A nanobody against a TonB-dependent receptor, mutation by mutation

The starting design was a 112-residue nanobody, modelled against two loops of a TonB-dependent outer membrane receptor from Alphaproteobacteria. All structures and binding effects described here were predicted by computer, not measured in a laboratory.

Target sequence, possibly one domain of the receptor: MVSAALPAVAGGQSTVPSQTQQIVYDIPAESLAAALKAYAEASGVQVLYETALTDGQRSAAVKGKLAPDIALQMLLAGSGLISRHTDVDAVAILPAPRAETAAAMPQVPPDARFLGALQAGLLDTLCRSDETRPGAYHVGVQFWIAPDGVVQRSALLGSTGEPRRDAALAGALGTIAIRALPPPGMGQPVTLIITPRSPAEGDECGGR

Starting nanobody: EVQLVESGGGLVQAGGSLRLSCVASGIITDDTRLAWYRQPPGNERDWVATIFDDQTEYADSVKGRFTVSRDNAKNTLYLQMNSLEPEDTATYYCWDGDRRIWGQGTLVTVSS

The predicted pose of the binder on its target:
Amino acid sequence: MVSAALPAVAGGQSTVPSQTQQIVYDIPAESLAAALKAYAEASGVQVLYETALTDGQRSAAVKGKLAPDIALQMLLAGSGLISRHTDVDAVAILPAPRAETAAAMPQVPPDARFLGALQAGLLDTLCRSDETRPGAYHVGVQFWIAPDGVVQRSALLGSTGEPRRDAALAGALGTIAIRALPPPGMGQPVTLIITPRSPAEGDECGGR
Amino acid sequence: EVQLVESGGGLVQAGGSLRLSCVASGIITDDTRLAWYRQPPGNERDWVATIFDDQTEYADSVKGRFTVSRDNAKNTLYLQMNSLEPEDTATYYCWDGDRRIWGQGTLVTVSS
């Protein structure tokens, strides 16, 4: 009865990934960057974006039992931003396809393909060491990436709660191999929020 | 040690063309991240073009005029430069982003 030909239908198959599972959110209206961090921590969804997209932005409050995608849509309401999945448990935040203002956008939005490749390269690197392996910590990281896709600089946006892990992460982040080229004119830095995957999604490093 | 050696630079009149080559002493594949940079006289090194897998990207100033390509069997990266302008005058460098090595550079001079 599982078949590639059968379309997914809510409630009819329970084969829909845990992305439709409802979670209780209580995120106040706040700076968009802080709200995205709170969202990632609550949902187990990694969030990736050009840092400048959140400058001067505030989120709508999000409270209630909601699917992660719905909660994120509500969080981004009024910001001119949308989300796109780059993996089952990762989303890129991008400008909406049509600008919300008549003024030209300040920069070309990053390609979701590139952000997905960045996220995959991050996992490949962090999963090589027990000390950096995801699954037990939350942290924001930032990347400055050369036009040839090489990471030039990286930074942690806080502590994982363990100084040894923080140091190991700082060393590992500069070694990430990204298997895509950044779009021309992509803003720097790019922010990625690392968070433990939802238990229903299994191990972040599965098969690594 | 892998080395990169550029060639094909020279003097050319505006509107002309040149083809630069960069030969690697080691193996390059589709997974090798290769780029051209250039350094105009008295200025910093600027990115020109990158090739990686089936992807190419170009700086706005050269898009439509320059084409990057490679021949993995010959371990060679190419830059075809058409419709050259005096602003294209620079030393052109080959860059291997995975090994993090530069070539020695080849000078391109575009006269009015």
């Amino acid at each position: 009865m599982v078949s590639a030909a059968l379309p997914a239908v809510a409630g009819g198959q329970s084969t829909v990934p845990s992305q439709t599972q409802q979670i209780v959110y209580d995120i106040p209206a706040e700076s968009l960057a802080a709200a995205l961090k709170a969202y990632a921590e609550a949902s187990g969804v990694q969030v990736l974006y050009e840092t400048a997209l959140t400058d001067g932005q505030r989120s709508a409050a999000v409270k209630g039992k909601l699917a992660p995608d719905i909660a994120l849509q509500m969080l981004l309401a009024g910001s001119g931003l949308i989300s796109r999945h780059t993996d089952v448990d990762a989303v890129a935040i991008l400008p909406a396809p049509r600008a919300e203002t008549a003024a030209a956008m300040p920069q070309v939005p990053p390609d979701a393909r590139f952000l997905g490749a960045l996220q995959a390269g991050l996992l490949d690197t962090l999963c090589r060491s027990d000390e950096t392996r995801p699954g037990a910590y939350h942290v924001g990281v930032q990347f400055w990436i050369a036009p040839d896709g090489v990471v030039q600089r990286s930074a942690l946006l806080g502590s994982t709660g363990e100084p040894r892990r923080d140091a190991a992460l700082a060393g590992a982040l500069g070694t990430i191999a990204i298997r895509a080229l950044p779009p021309p004119g992509m803003g720097q830095p790019v922010t990625l929020i690392i968070t433990p995957r939802s238990p229903a999604e299994g191990d972040e490093c599965g098969g690594r | 040690e892998v080395q990169l050696v550029e060639s094909g630079g020279g003097l050319v009149q505006a509107g002309g063309s040149l083809r630069l080559s960069c030969v690697a002493s080691g193996i390059i594949t589709d997974d090798t991240r290769l780029a051209w940079y250039r350094q105009p006289p008295g200025n910093e090194r600027d990115w020109v073009a990158t090739i990686f897998d089936d992807q190419t990207e170009y700086a706005d100033s050269v898009k439509g005029r320059f084409t990057v390509s490679r021949d993995n069997a010959k371990n060679t990266l190419y830059l075809q430069m058409n419709s050259l302008e005096p602003e294209d005058t620079a030393t052109y460098y080959c860059w291997d982003g995975d090994r993090r090595i530069w070539g020695q550079g080849t000078l391109v001079t575009v006269s009015s």

Numbering runs sequentially along each chain, without an antibody scheme. At one target loop, the binder's W47 lay against P147 and its W95 hydrogen-bonded to D148. The binder's F52, Q55 and E57, all in CDR2, covered the other loop, around R179 to P184, while its R33 and T50 touched both. Every mutation below was in the binder.

The first trial changed G to A at position 97, in CDR3, where glycine only grazed the target's D148 and V150. With this mutation, the starting design was predicted to be far outperformed, and the variant became the current lead. A97 rested against D148, which also gained a hydrogen bond from the binder's Y37. The added methyl group probably filled a small gap.

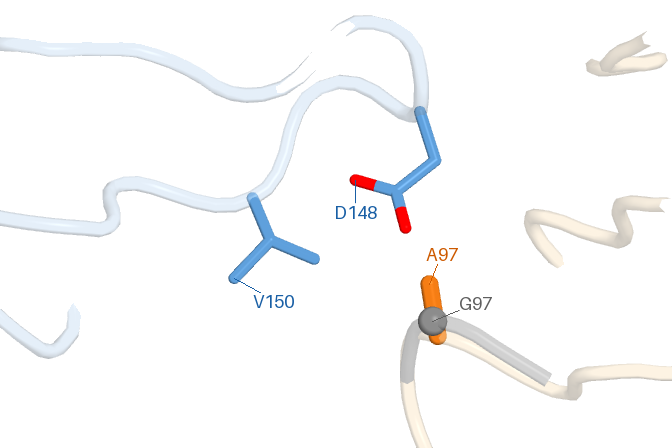
G to A at position 97 beside target D148 and V150, with the old residue gray, the new one orange and the target's residues blue. Throughout, dashed lines are the polar contacts of just the one model drawn; the description keeps to bonds found in a majority of the models.

Next came E to F at position 57, where glutamate lay against the target's L181 and P184. This mutation greatly worsened predicted binding and was dropped. No reliable binding arrangement emerged, so there were no new contacts to explain why.

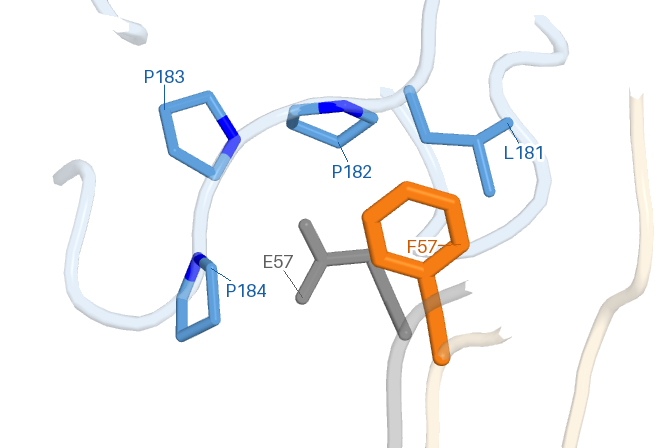
E to F at position 57, with target L181 through P184.

The third trial paired A to E at position 35 with F to S at position 52. A35, in CDR1, skimmed the target's D148, and F52 covered its R179, A180 and L181. The predicted call was much reduced binding, and neither mutation was kept. The nanobody could not be placed with confidence. An acid near D148, the loss of a large hydrophobic side chain, or both could have been responsible.

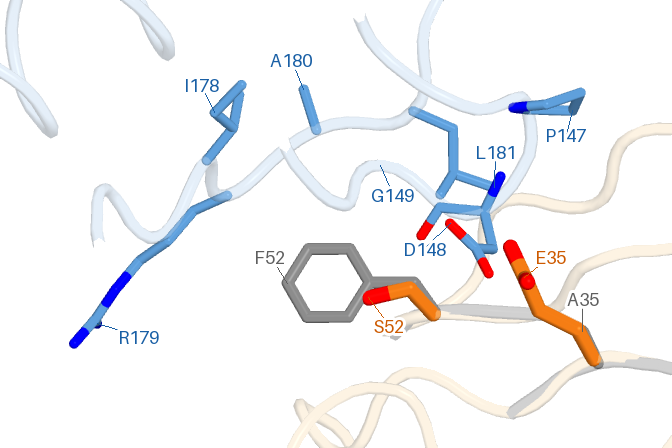
A to E at position 35 and F to S at position 52, overlaid on the earlier pose near target D148 and R179 through L181.

The fourth trial changed R to D at position 33 and R to Y at position 100. R33, in CDR1, hydrogen-bonded to the target backbone at D148 and I178 and leaned on D148 and L181. R100, in CDR3, just reached the target's V150 and G174. Predicted affinity fell sharply, and the current lead stayed. The complex was uncertain, but aspartate could not have donated arginine's hydrogen bonds and may have repelled D148.

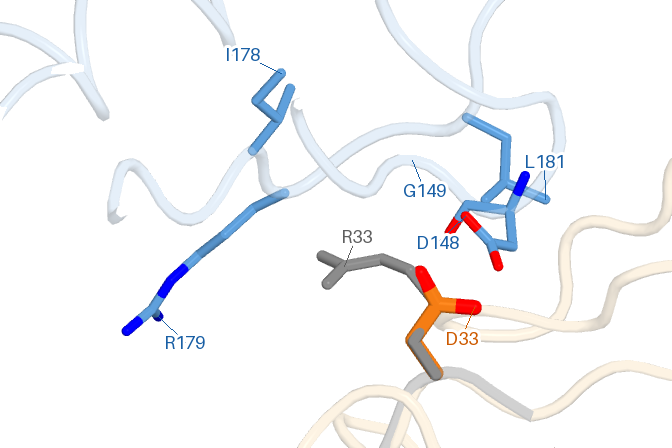
R to D at position 33, overlaid on the earlier pose near target D148, G149 and I178.

The fifth trial changed Q to E at position 55, where glutamine touched the target's L181 and hydrogen-bonded to its backbone. Following this mutation, the nanobody was expected to bind far more weakly, and it was set aside. Yet E55 formed a salt bridge with the target's R113, and the binder's R100 bonded to the backbone of target G174. These gains apparently could not replace the hold on L181, perhaps because glutamate lacks glutamine's hydrogen bond donor.

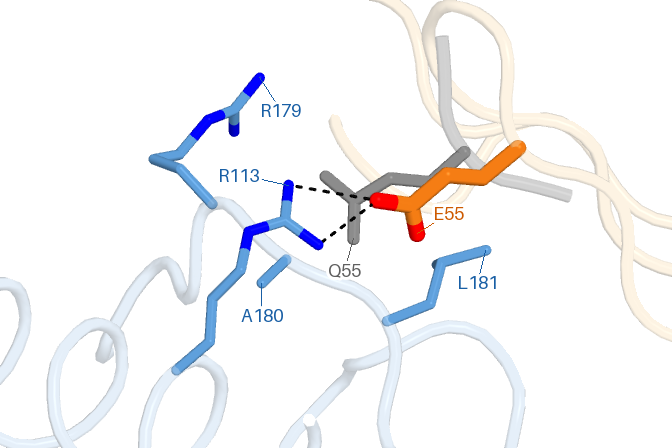
Q to E at position 55, with target R113 and R179 through L181.

The sixth trial changed T to S at position 50, a CDR2 residue resting against the target's D148 and L181. The variant outperformed the current lead in the prediction and replaced it. S50 still touched L181 and hydrogen-bonded to the backbone of target P147, while the binder's W95 now pressed against D148. Removing a methyl group may have let the hydroxyl and its neighbours settle closer to this loop.

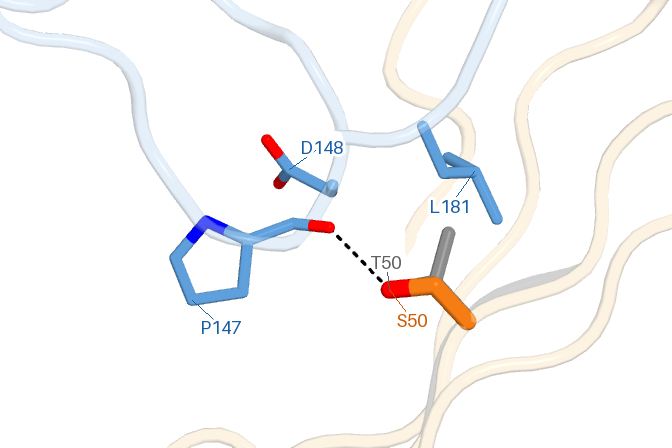
T to S at position 50, with target P147, D148 and L181.

The seventh trial combined R to K at position 33 with S to M at position 50. In the current lead, R33 bonded to the target backbone at G149, while S50 held P147 and L181. The pair made modelled binding much worse and was discarded. No dependable complex was found. Lysine kept the charge but perhaps not arginine's bonding geometry, and methionine may have crowded the serine's site.

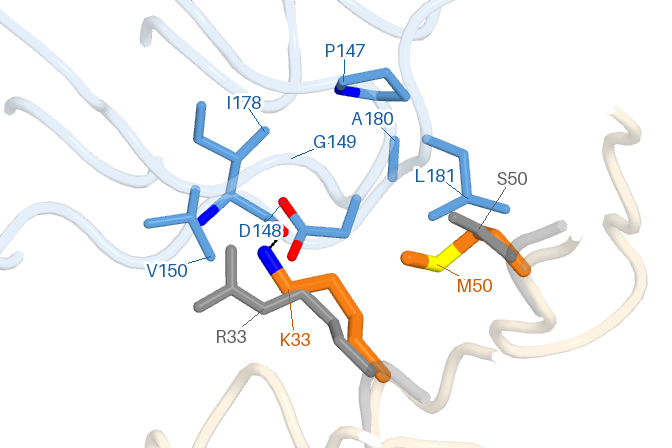
R to K at position 33 and S to M at position 50, with target P147 through V150 and L181.

The eighth trial changed D to N at position 31 and R to Y at position 100. D31, in CDR1, had a salt bridge with the target's R179, and R100 lightly brushed its V150 and G174. The predicted call was little change, so the current lead remained. N31 held R179 through hydrogen bonds, and Y100 lay against V150. Tyrosine being tolerated here suggested that position 33 had been the larger problem in the fourth trial.

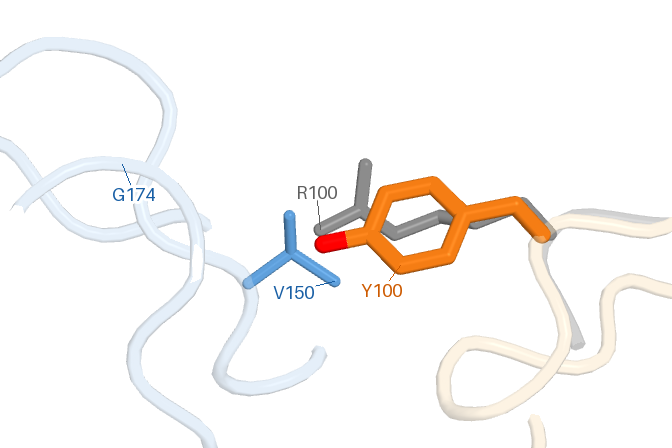
R to Y at position 100, with target V150 and G174.

The ninth trial changed only R to L at position 33, the residue bonded to the backbone of target G149. Computed affinity was greatly reduced, and arginine stayed. The variant had no convincing placement on the target. Leucine's side chain is shorter and cannot hydrogen-bond, so arginine's reach and polar tip probably mattered.

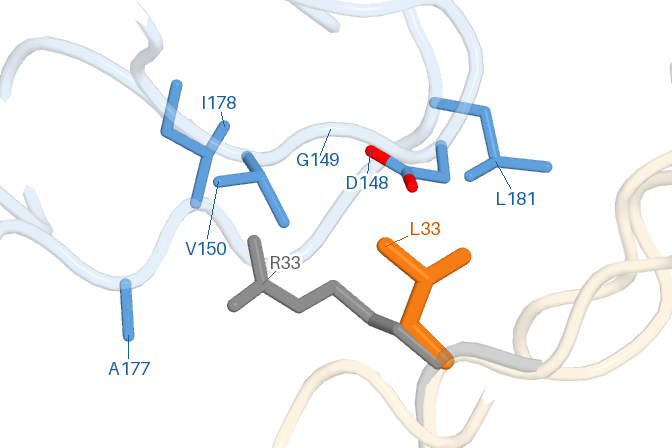
R to L at position 33, overlaid on the earlier pose near target D148, G149 and I178.

The tenth trial changed F to D at position 52 and D to Y at position 54. F52 lay along the target's R179 to L181, while D54 made only glancing contact with its R113. Following these mutations, predicted binding was far weaker, and both were dropped. The binding geometry was unresolved. Putting a charge into a hydrophobic contact seemed the likelier cause, though the tyrosine could have contributed.

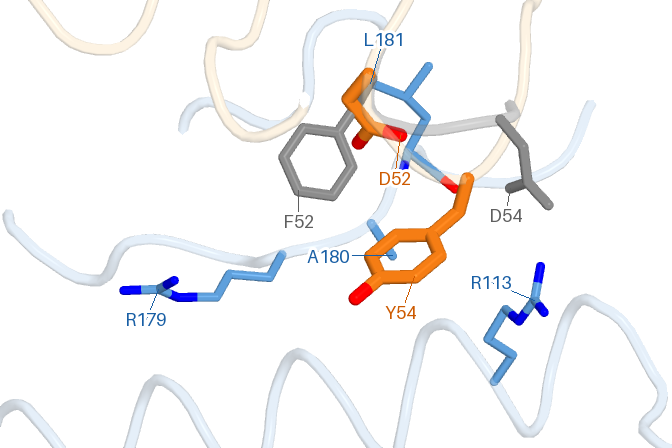
F to D at position 52 and D to Y at position 54, overlaid on the earlier pose near target R113 and R179 through L181.

The eleventh trial paired D to G at position 31 with F to D at position 52, replacing both the salt bridge partner of target R179 and the ring over R179 to L181. The current lead remained by far the better predicted binder. Again the variant could not be reliably positioned. Suspicion grew around polar residues at position 52, although none had been tested alone.

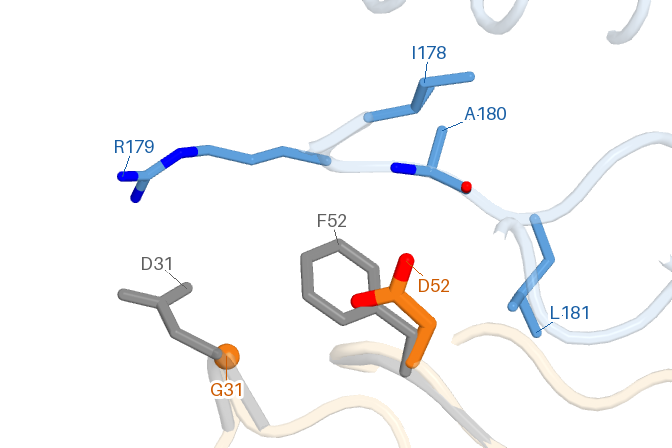
D to G at position 31 and F to D at position 52, overlaid on the earlier pose near target I178 through L181.

The twelfth trial changed F to I at position 52, over the target's R179 to L181, and A to V at position 97, against its D148. The pair left predicted binding about the same and was not adopted. Both new side chains kept those partners. The binder's R33 gained contact with target A177, while its W95 stopped pressing on D148. Both sites seemed to accept another hydrophobic shape.

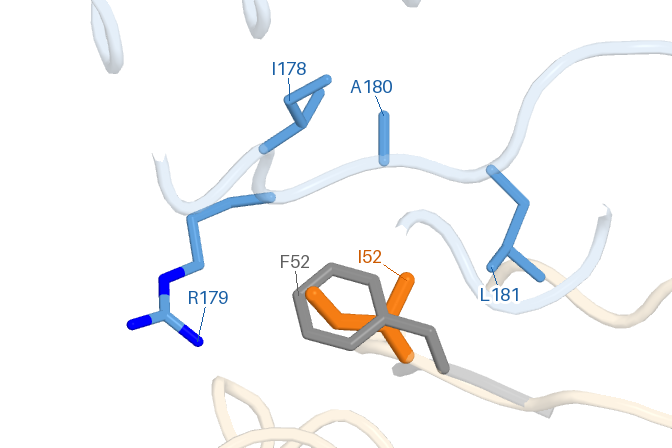
F to I at position 52, with target I178 through L181.

The thirteenth trial changed F to L at position 52 alone, over the same target stretch. The predicted call was roughly unchanged binding, and phenylalanine stayed. Leucine also covered R179, A180 and L181, suggesting that hydrophobic bulk sufficed without an aromatic ring.

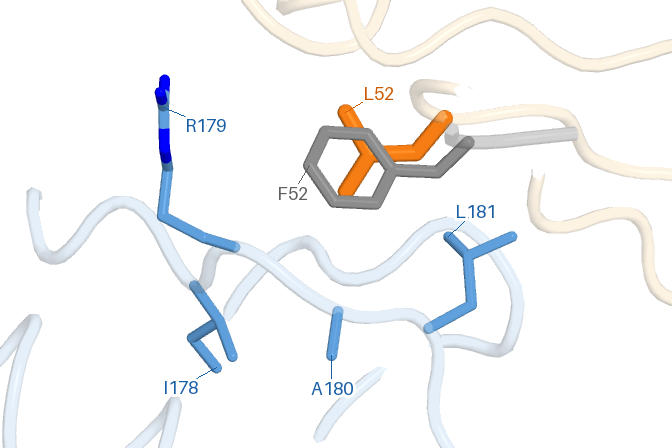
F to L at position 52, with target I178 through L181.

The fourteenth trial changed T to I at position 56 and E to F at position 57. T56 had no consistent target contact, and E57 touched the target's L181 and P184. Predicted affinity improved, making this the current lead. F57 spread across the target's L181, P182, P183 and P184, the binder's D53 gained a salt bridge with target R113, and I56 found no lasting partner.

Aromatic rings stack well on prolines, which plausibly helped. However, the same phenylalanine had fared badly in the second trial, without I56 or S50. Either might have helped position the ring, but the contacts did not settle this.

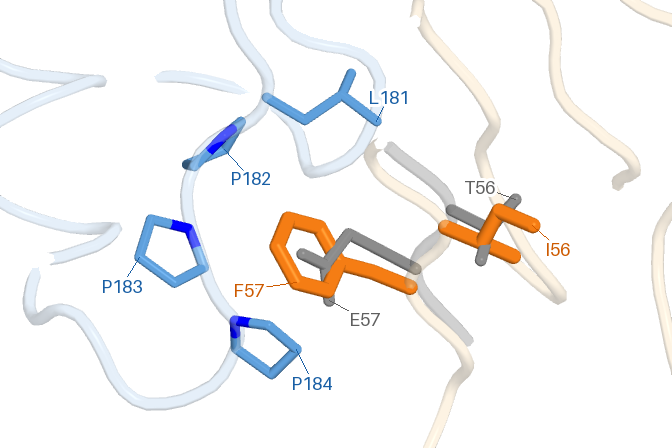
T to I at position 56 and E to F at position 57, with target L181 through P184.

The fifteenth trial changed D to Q at position 31, the salt bridge partner of target R179. Following this mutation, the nanobody was expected to bind about as strongly as before, and aspartate was retained. Q31 made a backbone hydrogen bond with R179, so the charge pair appeared replaceable.

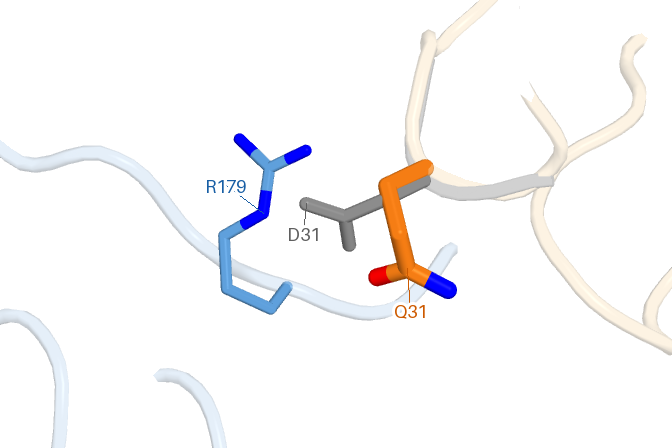
D to Q at position 31, with target R179.

The sixteenth trial changed S to K at position 50 and F to H at position 52. S50 bonded to the backbone of target P147 and touched L181, and F52 covered R179 to L181. The current lead was predicted to be much the better binder and was kept. No trustworthy arrangement emerged. Lysine may have been too long and charged for its site, or histidine too polar for its own.

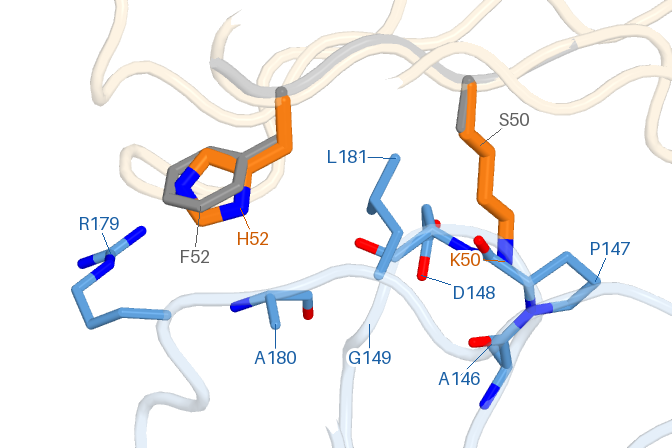
S to K at position 50 and F to H at position 52, overlaid on the earlier pose near target A146 through G149 and R179 through L181.

The best design overall came from the fourteenth trial. It carried G to A at position 97, T to S at position 50, T to I at position 56 and E to F at position 57. Its interface was modelled with confidence, and it was predicted to bind far better than the start.

Final nanobody: EVQLVESGGGLVQAGGSLRLSCVASGIITDDTRLAWYRQPPGNERDWVASIFDDQIFYADSVKGRFTVSRDNAKNTLYLQMNSLEPEDTATYYCWDADRRIWGQGTLVTVSS

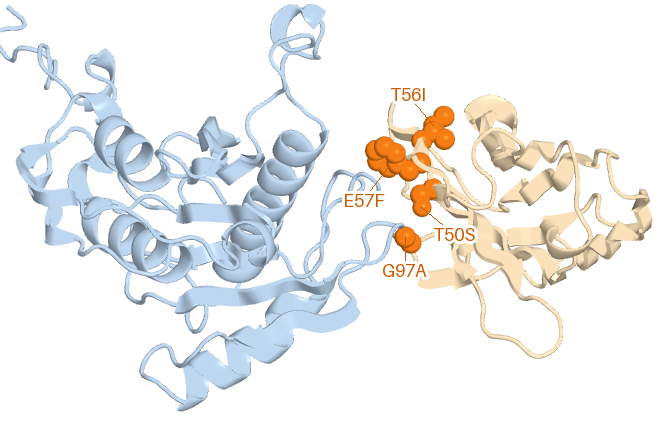
The whole final complex, with the target pale blue, the binder pale orange and side chains that differ from the start as orange spheres.

At the target's P147 to G149 loop, the predictions favored a close fit with hydrogen bonds. The binder's R33 and S50 bonded to the backbone, its Y37 and W95 bonded to D148, and its W47 and a small hydrophobic residue at position 97 supplied packing. Along the target's R179 to P184, they favored F, L or I at binder position 52, glutamine at 55, and phenylalanine at 57 when accompanied by I56 and S50. Binder acids D53 and D54 paired with target R113, and D31 and D98 with R179, although position 31 also accepted neutral amides.

The predictions argued against replacing R33 or trading Q55's backbone bond for a salt bridge. Less directly, since these came only in pairs, they also disfavored long side chains at position 50 and polar ones at position 52.